The surface covered by the binder consisted mainly of β-strands, with adjoining loops, and mixed hydrophobic side chains with charged and polar ones. It belonged to chloroplast translation initiation factor IF-1 from flowering plants (Mesangiospermae).

Target sequence: MKSGEVYLGMKEKRLIREGLITESLSNGMFRVQLNNKNIVMGYISGKIRKNLLRILPGDFVKIEMTHYDSNKGRIIYRL

Starting antibody Fv: VH: QITLKESGPTLVKPTQTLTLTCTVSGFSLTGYIVNWIRQPPGKALEWLGVIGRRGPGYYNAAFMSRLTITKDNSKNQVVLTMNNMDPVDTATYYCARSARADSRYIFDYWGQGTLVTVSS VL: DIQMTQSPSSLSASVGDRVTITCKASQDIDNLLAWYQQKPGKAPKLLIYDTSNLGTGVPDRFSGSGYGTDFTFTISSLQPEDIATYFCQQLGSIQGTFGQGTKLEIK

Predicted complex (target, then binder):
Amino acid sequence: MKSGEVYLGMKEKRLIREGLITESLSNGMFRVQLNNKNIVMGYISGKIRKNLLRILPGDFVKIEMTHYDSNKGRIIYRL
Amino acid sequence: QITLKESGPTLVKPTQTLTLTCTVSGFSLTGYIVNWIRQPPGKALEWLGVIGRRGPGYYNAAFMSRLTITKDNSKNQVVLTMNNMDPVDTATYYCARSARADSRYIFDYWGQGTLVTVSS
Amino acid sequence: DIQMTQSPSSLSASVGDRVTITCKASQDIDNLLAWYQQKPGKAPKLLIYDTSNLGTGVPDRFSGSGYGTDFTFTISSLQPEDIATYFCQQLGSIQGTFGQGTKLEIK
Repeated sequence: MKSGEVYLGMKEKRLIREGLITESLSNGMFRVQLNNKNIVMGYISGKIRKNLLRILPGDFVKIEMTHYDSNKGRIIYRL
Repeated sequence: QITLKESGPTLVKPTQTLTLTCTVSGFSLTGYIVNWIRQPPGKALEWLGVIGRRGPGYYNAAFMSRLTITKDNSKNQVVLTMNNMDPVDTATYYCARSARADSRYIFDYWGQGTLVTVSS
Repeated sequence: DIQMTQSPSSLSASVGDRVTITCKASQDIDNLLAWYQQKPGKAPKLLIYDTSNLGTGVPDRFSGSGYGTDFTFTISSLQPEDIATYFCQQLGSIQGTFGQGTKLEIK
């Protein structure tokens, strides 16, 4: 018998964090300092691109991350 | 009438800790980022760091081991603490506000600056 | 970290001359560059942001151009009150690295 894990809903858990854009990189990529001081890579979402929102160093953002990838996330909202 | 004013001027001895207070007026620290920048005599400006609206400070890597920036929104104060001062840290220290103007951040208001001298 | 290399380090020119100062970034910063004027004993004053946009109340004899890594600042006709040190700042990171400055003097 495999472990007793129960997959309710079957969706990957998504975590929304806040962060500070510290540097603009090429190709819609950014360095983001999270509130825990970790620096992660952020990439802009299709929603951000579709709305022509410009992301700049100094912006506070919401970034969507997963539990299994602590090094990158998807920027979904500019605060 | 937006103003920022650094405390001082300050004389410290090598190895001592520098504490500078930036007192702001005319805006809320909850709505704007305040930076610390310094300028050694005859040299380029050096950005030291910021304190975030909610989160921790973000610091220039060259200084992060001895630099702390804090704030008190109710007192309109942003405080710079720099440990283990050395004569090469002699400079004019500024606080400056960053503001988002439409699509960019700029340093739109600066304090007058305060001289910090580090000598035996 | 993004490094800014500014040239020349000093410049002497006559009233009415066209003055040109350059900055090079160590990596592509798109148009995220500002130019400042600093007079002795004073805080810097923003002249130009986003490479070519004039700050509020800045005379139009000041201009900027460039993209990517190579940027130029120009005073079209130098005035006596333009004696100052001028420097660039990259805005591609929150650190905002500054050029070392160009001291401008009148002959």

All structures and outcomes were computed, and none was measured experimentally. Numbering is sequential along each chain and follows no antibody scheme. Each design was made from, and compared with, the best one so far, called the baseline.

With glutamate in place of heavy-chain Arg100, the first design was predicted to bind about as well as the baseline. This CDR-H3 arginine had formed a salt bridge with target Asp59 and a hydrogen bond to the backbone of target Arg54, but lay against positively charged target Arg78. Glutamate made no lasting contact, so lost attraction and relieved repulsion may have cancelled. Arginine stayed.

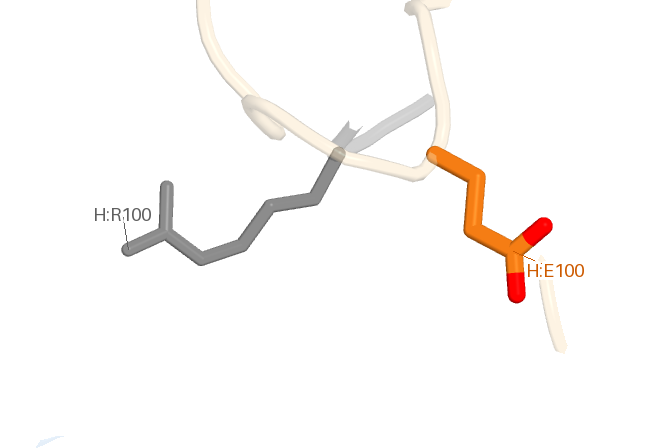
Glutamate (orange) in place of heavy-chain Arg100 (gray), with the old binder overlaid on the new pose and no target residue (otherwise blue) near enough to draw. The close-ups each come from a single predicted structure, whose polar contacts are dashed; a bond that most other predictions lack is treated as absent in the text.

Predicted affinity improved with valine in place of light-chain Ile94. Both residues packed from CDR-L3 against target Leu20 and Thr22 and made a backbone hydrogen bond with the latter. These unchanged contacts did not explain the advantage of the smaller side chain. Valine entered the baseline.

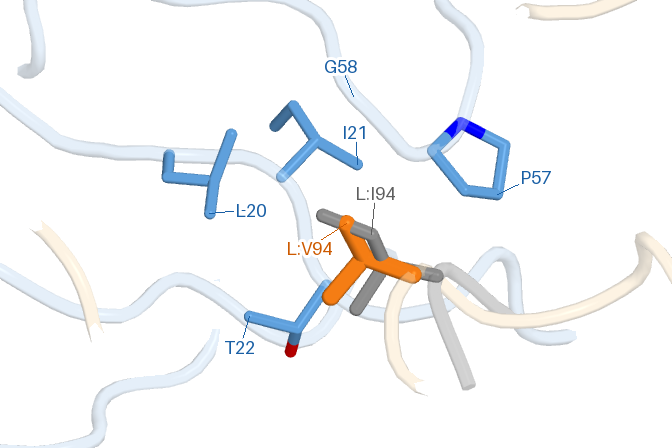
Valine in place of light-chain Ile94, with target Leu20, Thr22 and Pro57.

With serine in place of heavy-chain Gly52 and asparagine in place of heavy-chain Pro56, the antibody was expected to bind more tightly. Glycine had only grazed target Phe60, whereas serine packed against it; asparagine kept proline's contact with target Asn35. Both new residues and heavy-chain Tyr58 now hydrogen-bonded to target Glu18, which lost its salt bridge with heavy-chain Arg54. Neutral donors in CDR-H2 apparently suited this carboxylate, and both replacements were carried forward.

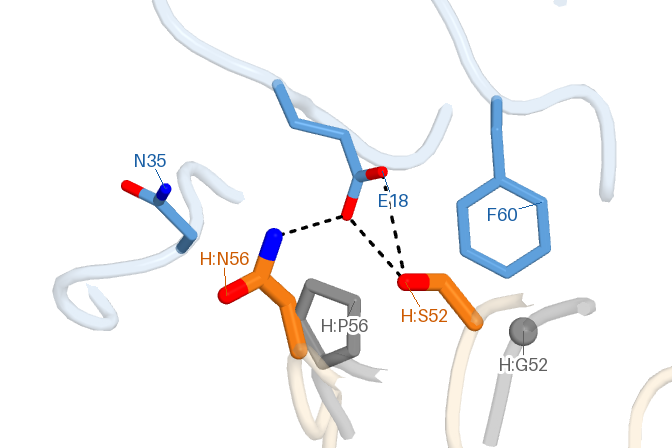
Serine and asparagine in place of heavy-chain Gly52 and Pro56, with target Glu18, Asn35 and Phe60.

Introducing histidine in place of heavy-chain Tyr59, asparagine in place of heavy-chain Tyr105 and isoleucine in place of light-chain Ser93 greatly lowered predicted binding. The first tyrosine had contacted target Gln33 and Lys37, the second target Gly58, while the serine had made only glancing contact. No reliable pose emerged to reveal the cause, and the baseline stood.

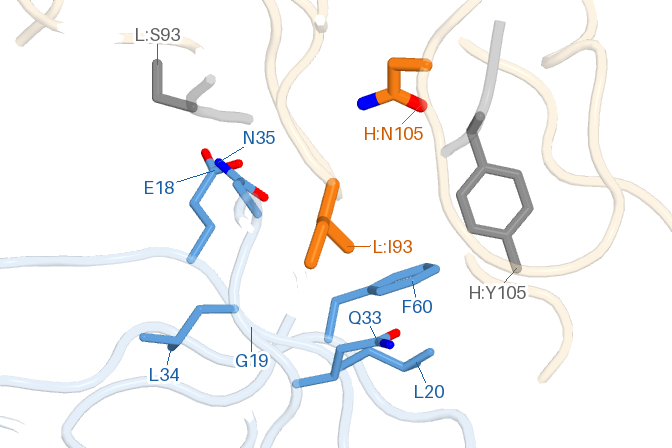
Isoleucine in place of light-chain Ser93 and asparagine in place of heavy-chain Tyr105, in an overlay with target Glu18, Gln33 and Phe60.

Compared with the baseline, a design with methionine in place of heavy-chain Ser52 was predicted to bind far worse. Methionine still touched target Phe60 but could not supply serine's hydrogen bond to target Glu18, and heavy-chain Tyr58 lost its bond to that carboxylate too. The salt bridge from heavy-chain Arg54 returned without compensating. A small hydroxyl side chain seemed to fit best here, and serine was kept.

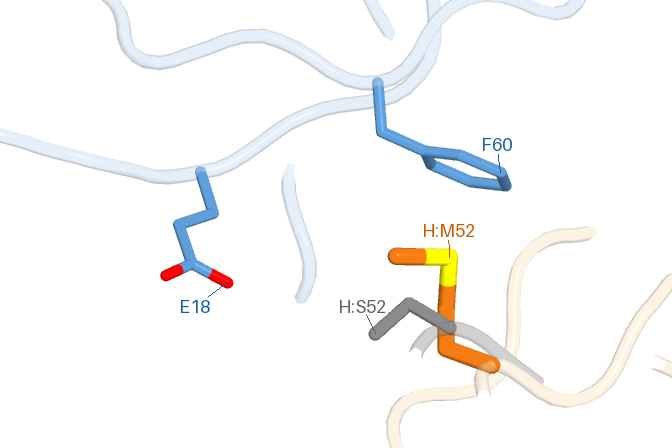
Methionine in place of heavy-chain Ser52, with target Glu18 and Phe60.

Computed affinity fell with asparagine in place of heavy-chain Tyr58. The ring had covered target Glu18 to Leu20, Gln33 to Asn35, and Phe60. Asparagine only touched target Leu20 and hydrogen-bonded to target Gln33, while heavy-chain Ser52 and Asn56 lost their bonds to target Glu18. The new polar contacts probably could not replace broad aromatic packing, and the design was dropped.

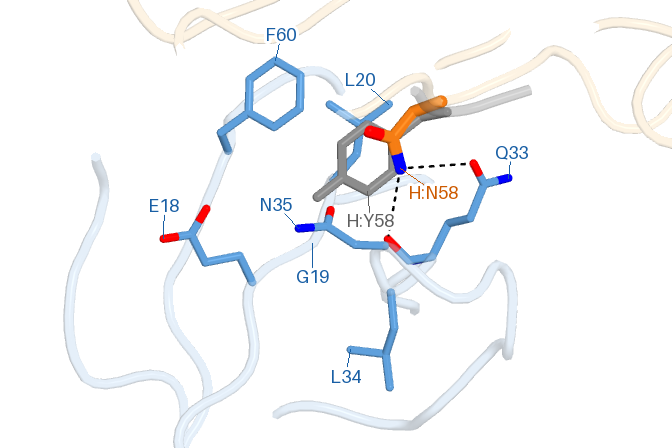
Asparagine in place of heavy-chain Tyr58, with target Glu18, Leu20, Gln33 and Phe60.

With leucine in place of heavy-chain Arg54, phenylalanine in place of heavy-chain Tyr105 and glutamate in place of light-chain Gly92, the antibody was expected to bind much less tightly. The original residues had lain near target Lys62, Gly58 and Pro57, respectively. The new complex could not be modelled with confidence, leaving the loss unexplained and the baseline unchanged.

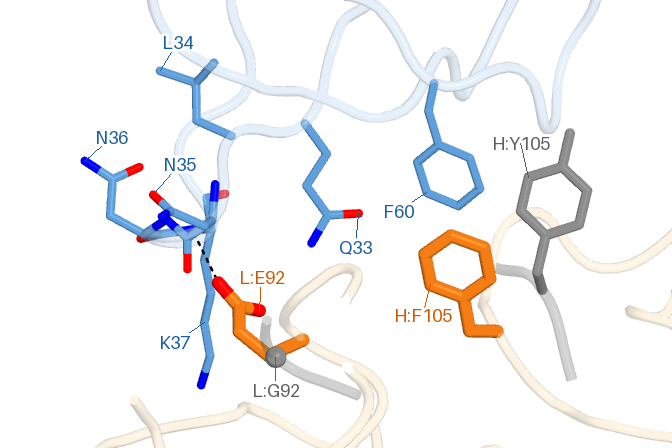
Phenylalanine in place of heavy-chain Tyr105 and glutamate in place of light-chain Gly92, in an overlay with target Gln33, Asn35, Lys37 and Phe60.

Introducing asparagine in place of heavy-chain Ile33, phenylalanine in place of heavy-chain Tyr58 and methionine in place of light-chain Leu91 left predicted binding essentially intact. Asparagine still met target Phe60, and methionine still skimmed target Pro57. Phenylalanine preserved the ring's packing without tyrosine's hydrogen bonds to target Glu18, suggesting that the hydroxyl was dispensable. None of these replacements was adopted.

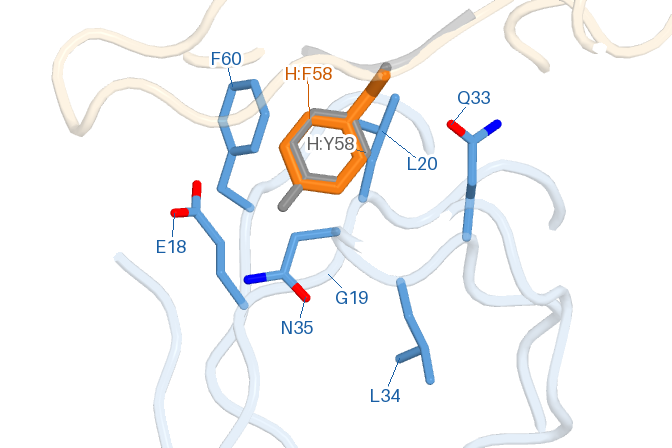
Phenylalanine in place of heavy-chain Tyr58, with target Glu18, Leu20, Gln33 and Phe60.

A design with isoleucine in place of heavy-chain Ser52 and glutamate in place of heavy-chain Tyr59 was predicted to bind worse than the baseline. Glutamate formed a salt bridge with target Lys37, where tyrosine had packed. However, the pose shifted, isoleucine lay against target Leu20 and Thr22, and target Glu18 lost its bonds to heavy-chain positions 52 and 56. The new charge pair apparently did not cover these losses, and the design was set aside.

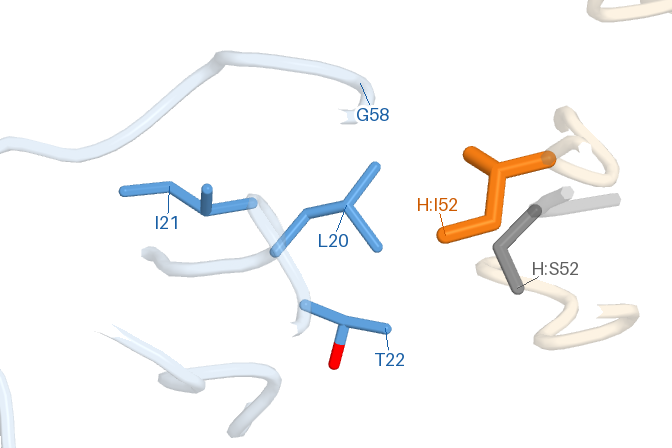
Isoleucine in place of heavy-chain Ser52, in an overlay with target Leu20, Thr22 and Gly58.

Modelled affinity was reduced with valine in place of light-chain Gly92 and tryptophan in place of light-chain Val94. The new valine, like glycine, scarcely reached target Pro57. Tryptophan retained packing against target Leu20 and Thr22 but lost the backbone hydrogen bond, perhaps because its bulk held the backbones apart. Neither replacement was kept.

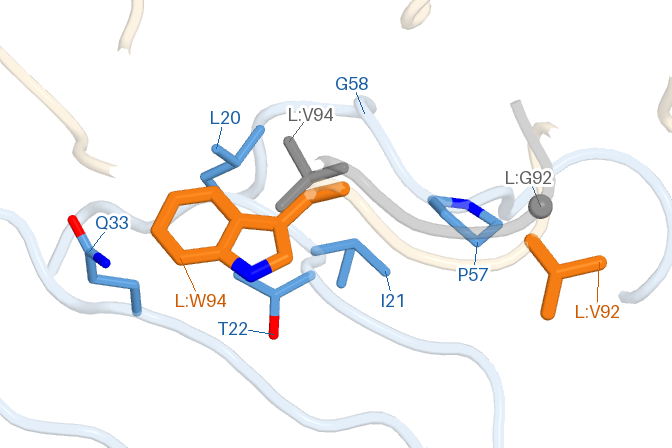
Valine and tryptophan in place of light-chain Gly92 and Val94, with target Leu20, Thr22 and Pro57.

With valine in place of heavy-chain Arg104, the antibody was expected to bind far less tightly. Arginine had only brushed target Leu56, and the variant had no dependable pose, so contacts offered no explanation. An effect on the shape of CDR-H3 was possible. Arginine remained.

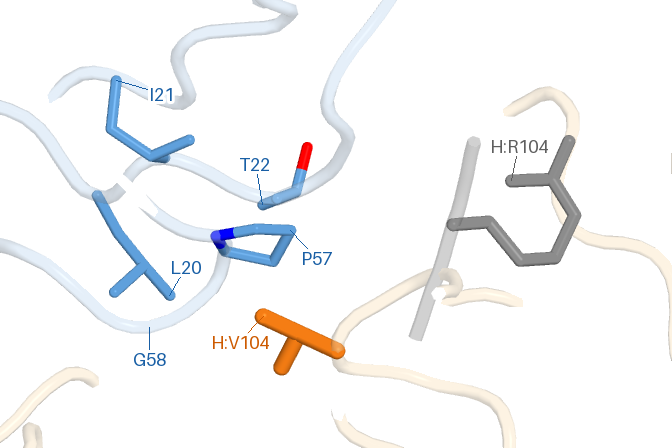
Valine in place of heavy-chain Arg104, in an overlay with target Leu20, Thr22 and Pro57.

Introducing asparagine, serine and asparagine in place of heavy-chain Tyr58, Tyr59 and Tyr105, respectively, sharply lowered predicted binding. These rings had rested on the patch around target Leu20, on target Lys37 and on target Gly58. Lost aromatic packing was a plausible cause, although the variant could not be placed reliably. The baseline held.

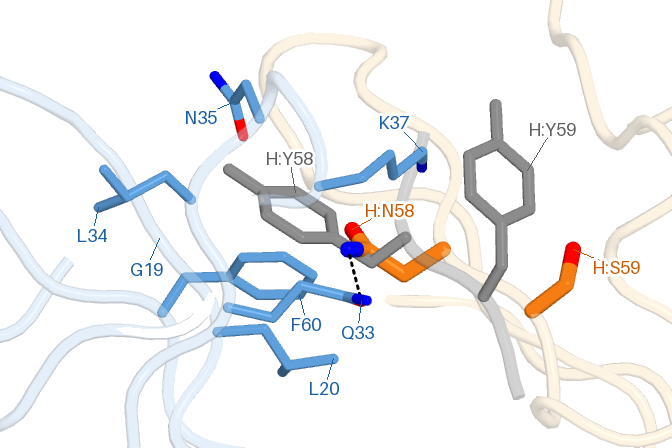
Asparagine and serine in place of heavy-chain Tyr58 and Tyr59, with target Leu20, Gln33, Lys37 and Phe60.

Next to the baseline, a design with isoleucine in place of heavy-chain Ser52 and leucine in place of heavy-chain Tyr59 was predicted to bind far worse. The old residues had engaged target Glu18, Phe60, Gln33 and Lys37; in the shifted pose, neither new one held a stable contact. The light chain gained hydrogen bonds to target Glu23 and Ser24, seemingly a poor exchange for the CDR-H2 contacts. The design was discarded.

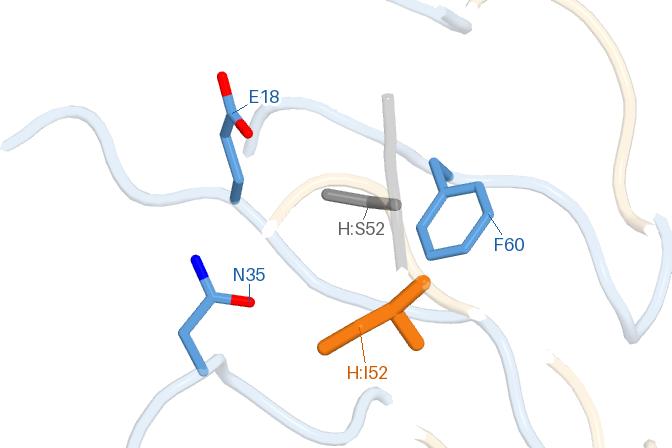
Isoleucine in place of heavy-chain Ser52, with target Glu18, Asn35 and Phe60.

Predicted affinity declined with serine in place of heavy-chain Arg100, phenylalanine in place of heavy-chain Ser103 and isoleucine in place of light-chain Val94. The salt bridge to target Asp59 disappeared, and phenylalanine found no partner where serine had grazed target Arg54 and Leu56. Isoleucine matched valine's contacts but reversed an earlier gain, which may have contributed. The baseline was retained.

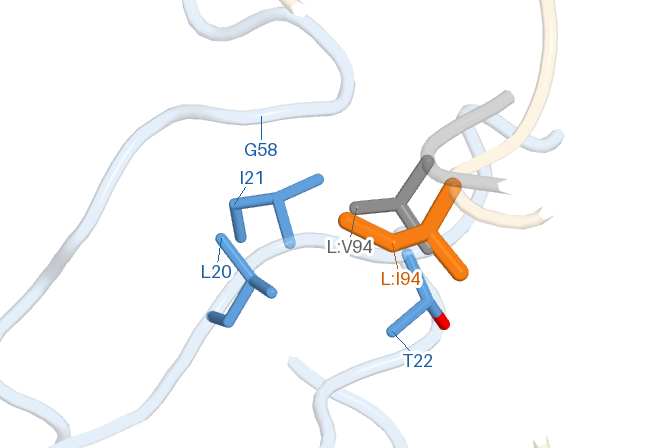
Isoleucine in place of light-chain Val94, with target Leu20, Thr22 and Gly58.

With phenylalanine in place of heavy-chain Tyr58, asparagine in place of heavy-chain Tyr105 and glutamate in place of light-chain Gly96, the antibody was expected to bind more tightly. Phenylalanine again kept the broad packing without the hydrogen bonds. Asparagine gave up contact with target Gly58, whose backbone now bonded to heavy-chain Ser103, and glutamate, like glycine, had no regular partner on the target. No single replacement could be credited, and all three entered the baseline.

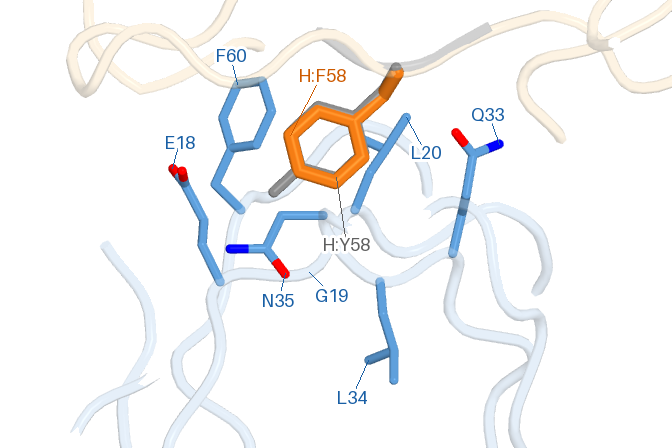
Phenylalanine in place of heavy-chain Tyr58, with target Glu18, Leu20, Asn35 and Phe60.

Introducing isoleucine in place of both heavy-chain Ser52 and light-chain Leu32 greatly lowered computed binding. The heavy-chain isoleucine touched target Phe60 but lacked the hydrogen bond to target Glu18, much as methionine had. The light-chain isoleucine, in CDR-L1, loosened the packing against target Leu56. Either loss could have mattered, and neither replacement was kept.

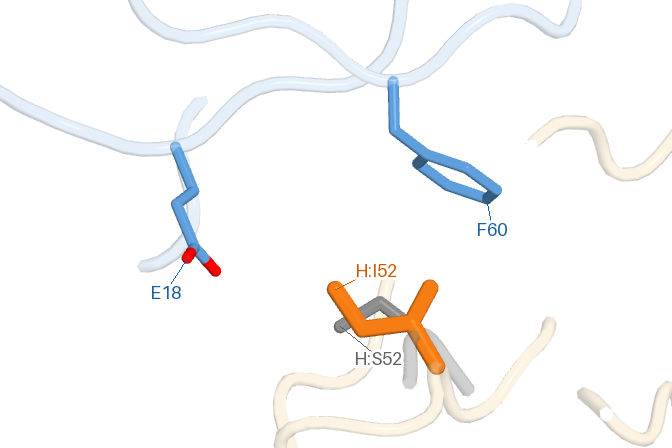
Isoleucine in place of heavy-chain Ser52, with target Glu18 and Phe60.

Modelled affinity decreased with threonine in place of heavy-chain Arg54 and tyrosine in place of heavy-chain Phe58. Threonine removed a positive charge near target Lys62 and hydrogen-bonded to target Glu18, against which arginine had packed. Tyrosine kept the ring contacts and bonded to that glutamate's backbone. These seemingly favorable changes did not account for the result, and the baseline stood.

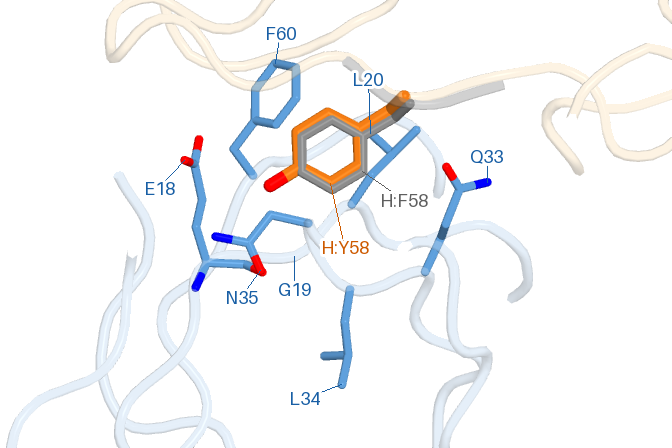
Tyrosine in place of heavy-chain Phe58, with target Glu18, Leu20, Gln33 and Phe60.

A design with lysine in place of light-chain Ser93 was predicted to bind about as well as the baseline. Serine had lightly touched target Thr22 and Pro57, whereas lysine formed a salt bridge with target Glu23. The cost of desolvating and ordering a flexible, charged side chain may have offset that attraction. Serine stayed.

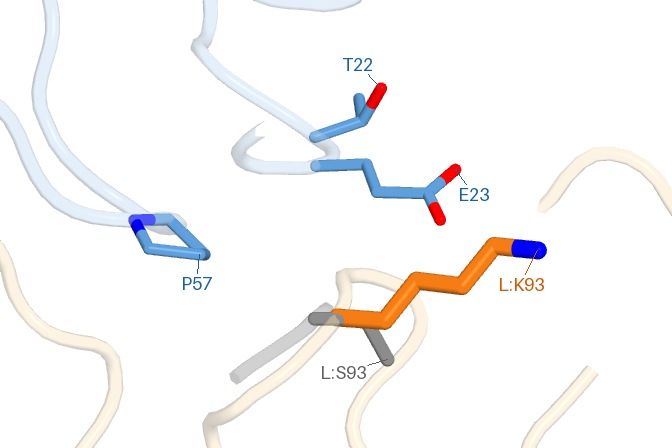
Lysine in place of light-chain Ser93, with target Thr22, Glu23 and Pro57.

The best design overall carried heavy-chain Ser52, Asn56, Phe58 and Asn105 with light-chain Val94 and Glu96. It was predicted to bind far better than the starting antibody, and its interface was modelled with moderate confidence.

Final sequence: VH: QITLKESGPTLVKPTQTLTLTCTVSGFSLTGYIVNWIRQPPGKALEWLGVISRRGNGFYNAAFMSRLTITKDNSKNQVVLTMNNMDPVDTATYYCARSARADSRNIFDYWGQGTLVTVSS VL: DIQMTQSPSSLSASVGDRVTITCKASQDIDNLLAWYQQKPGKAPKLLIYDTSNLGTGVPDRFSGSGYGTDFTFTISSLQPEDIATYFCQQLGSVQETFGQGTKLEIK

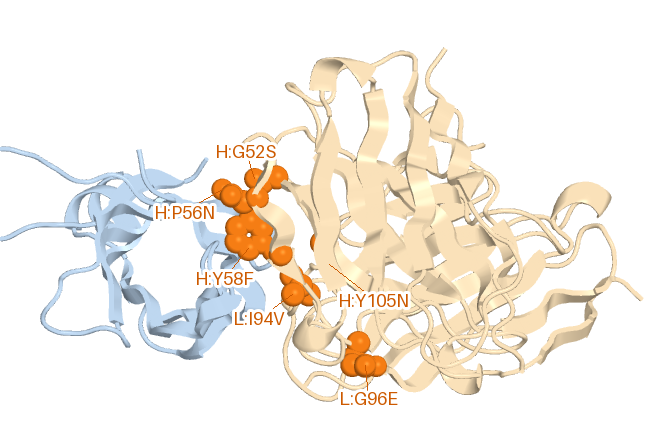
The whole final complex, with the target pale blue, the binder pale orange and side chains that differ from the start as orange spheres.

The predictions favored an interface carried by heavy-chain CDR-H2: small hydrogen-bond donors at positions 52 and 56 facing target Glu18, and an aromatic ring at 58 spanning target Leu20, Gln33 and Phe60. Heavy-chain Tyr59 extended this surface to target Lys37, although it was never replaced alone. In the light chain, they favored compact valine at 94, with its backbone paired to target Thr22, and retained Leu32 against target Leu56.

They disfavored larger hydrophobic residues at heavy-chain 52, loss of the ring at heavy-chain 58 and valine in place of heavy-chain Arg104, despite that arginine's slight contact. An added salt bridge or hydrogen bond was no assurance of better predicted binding.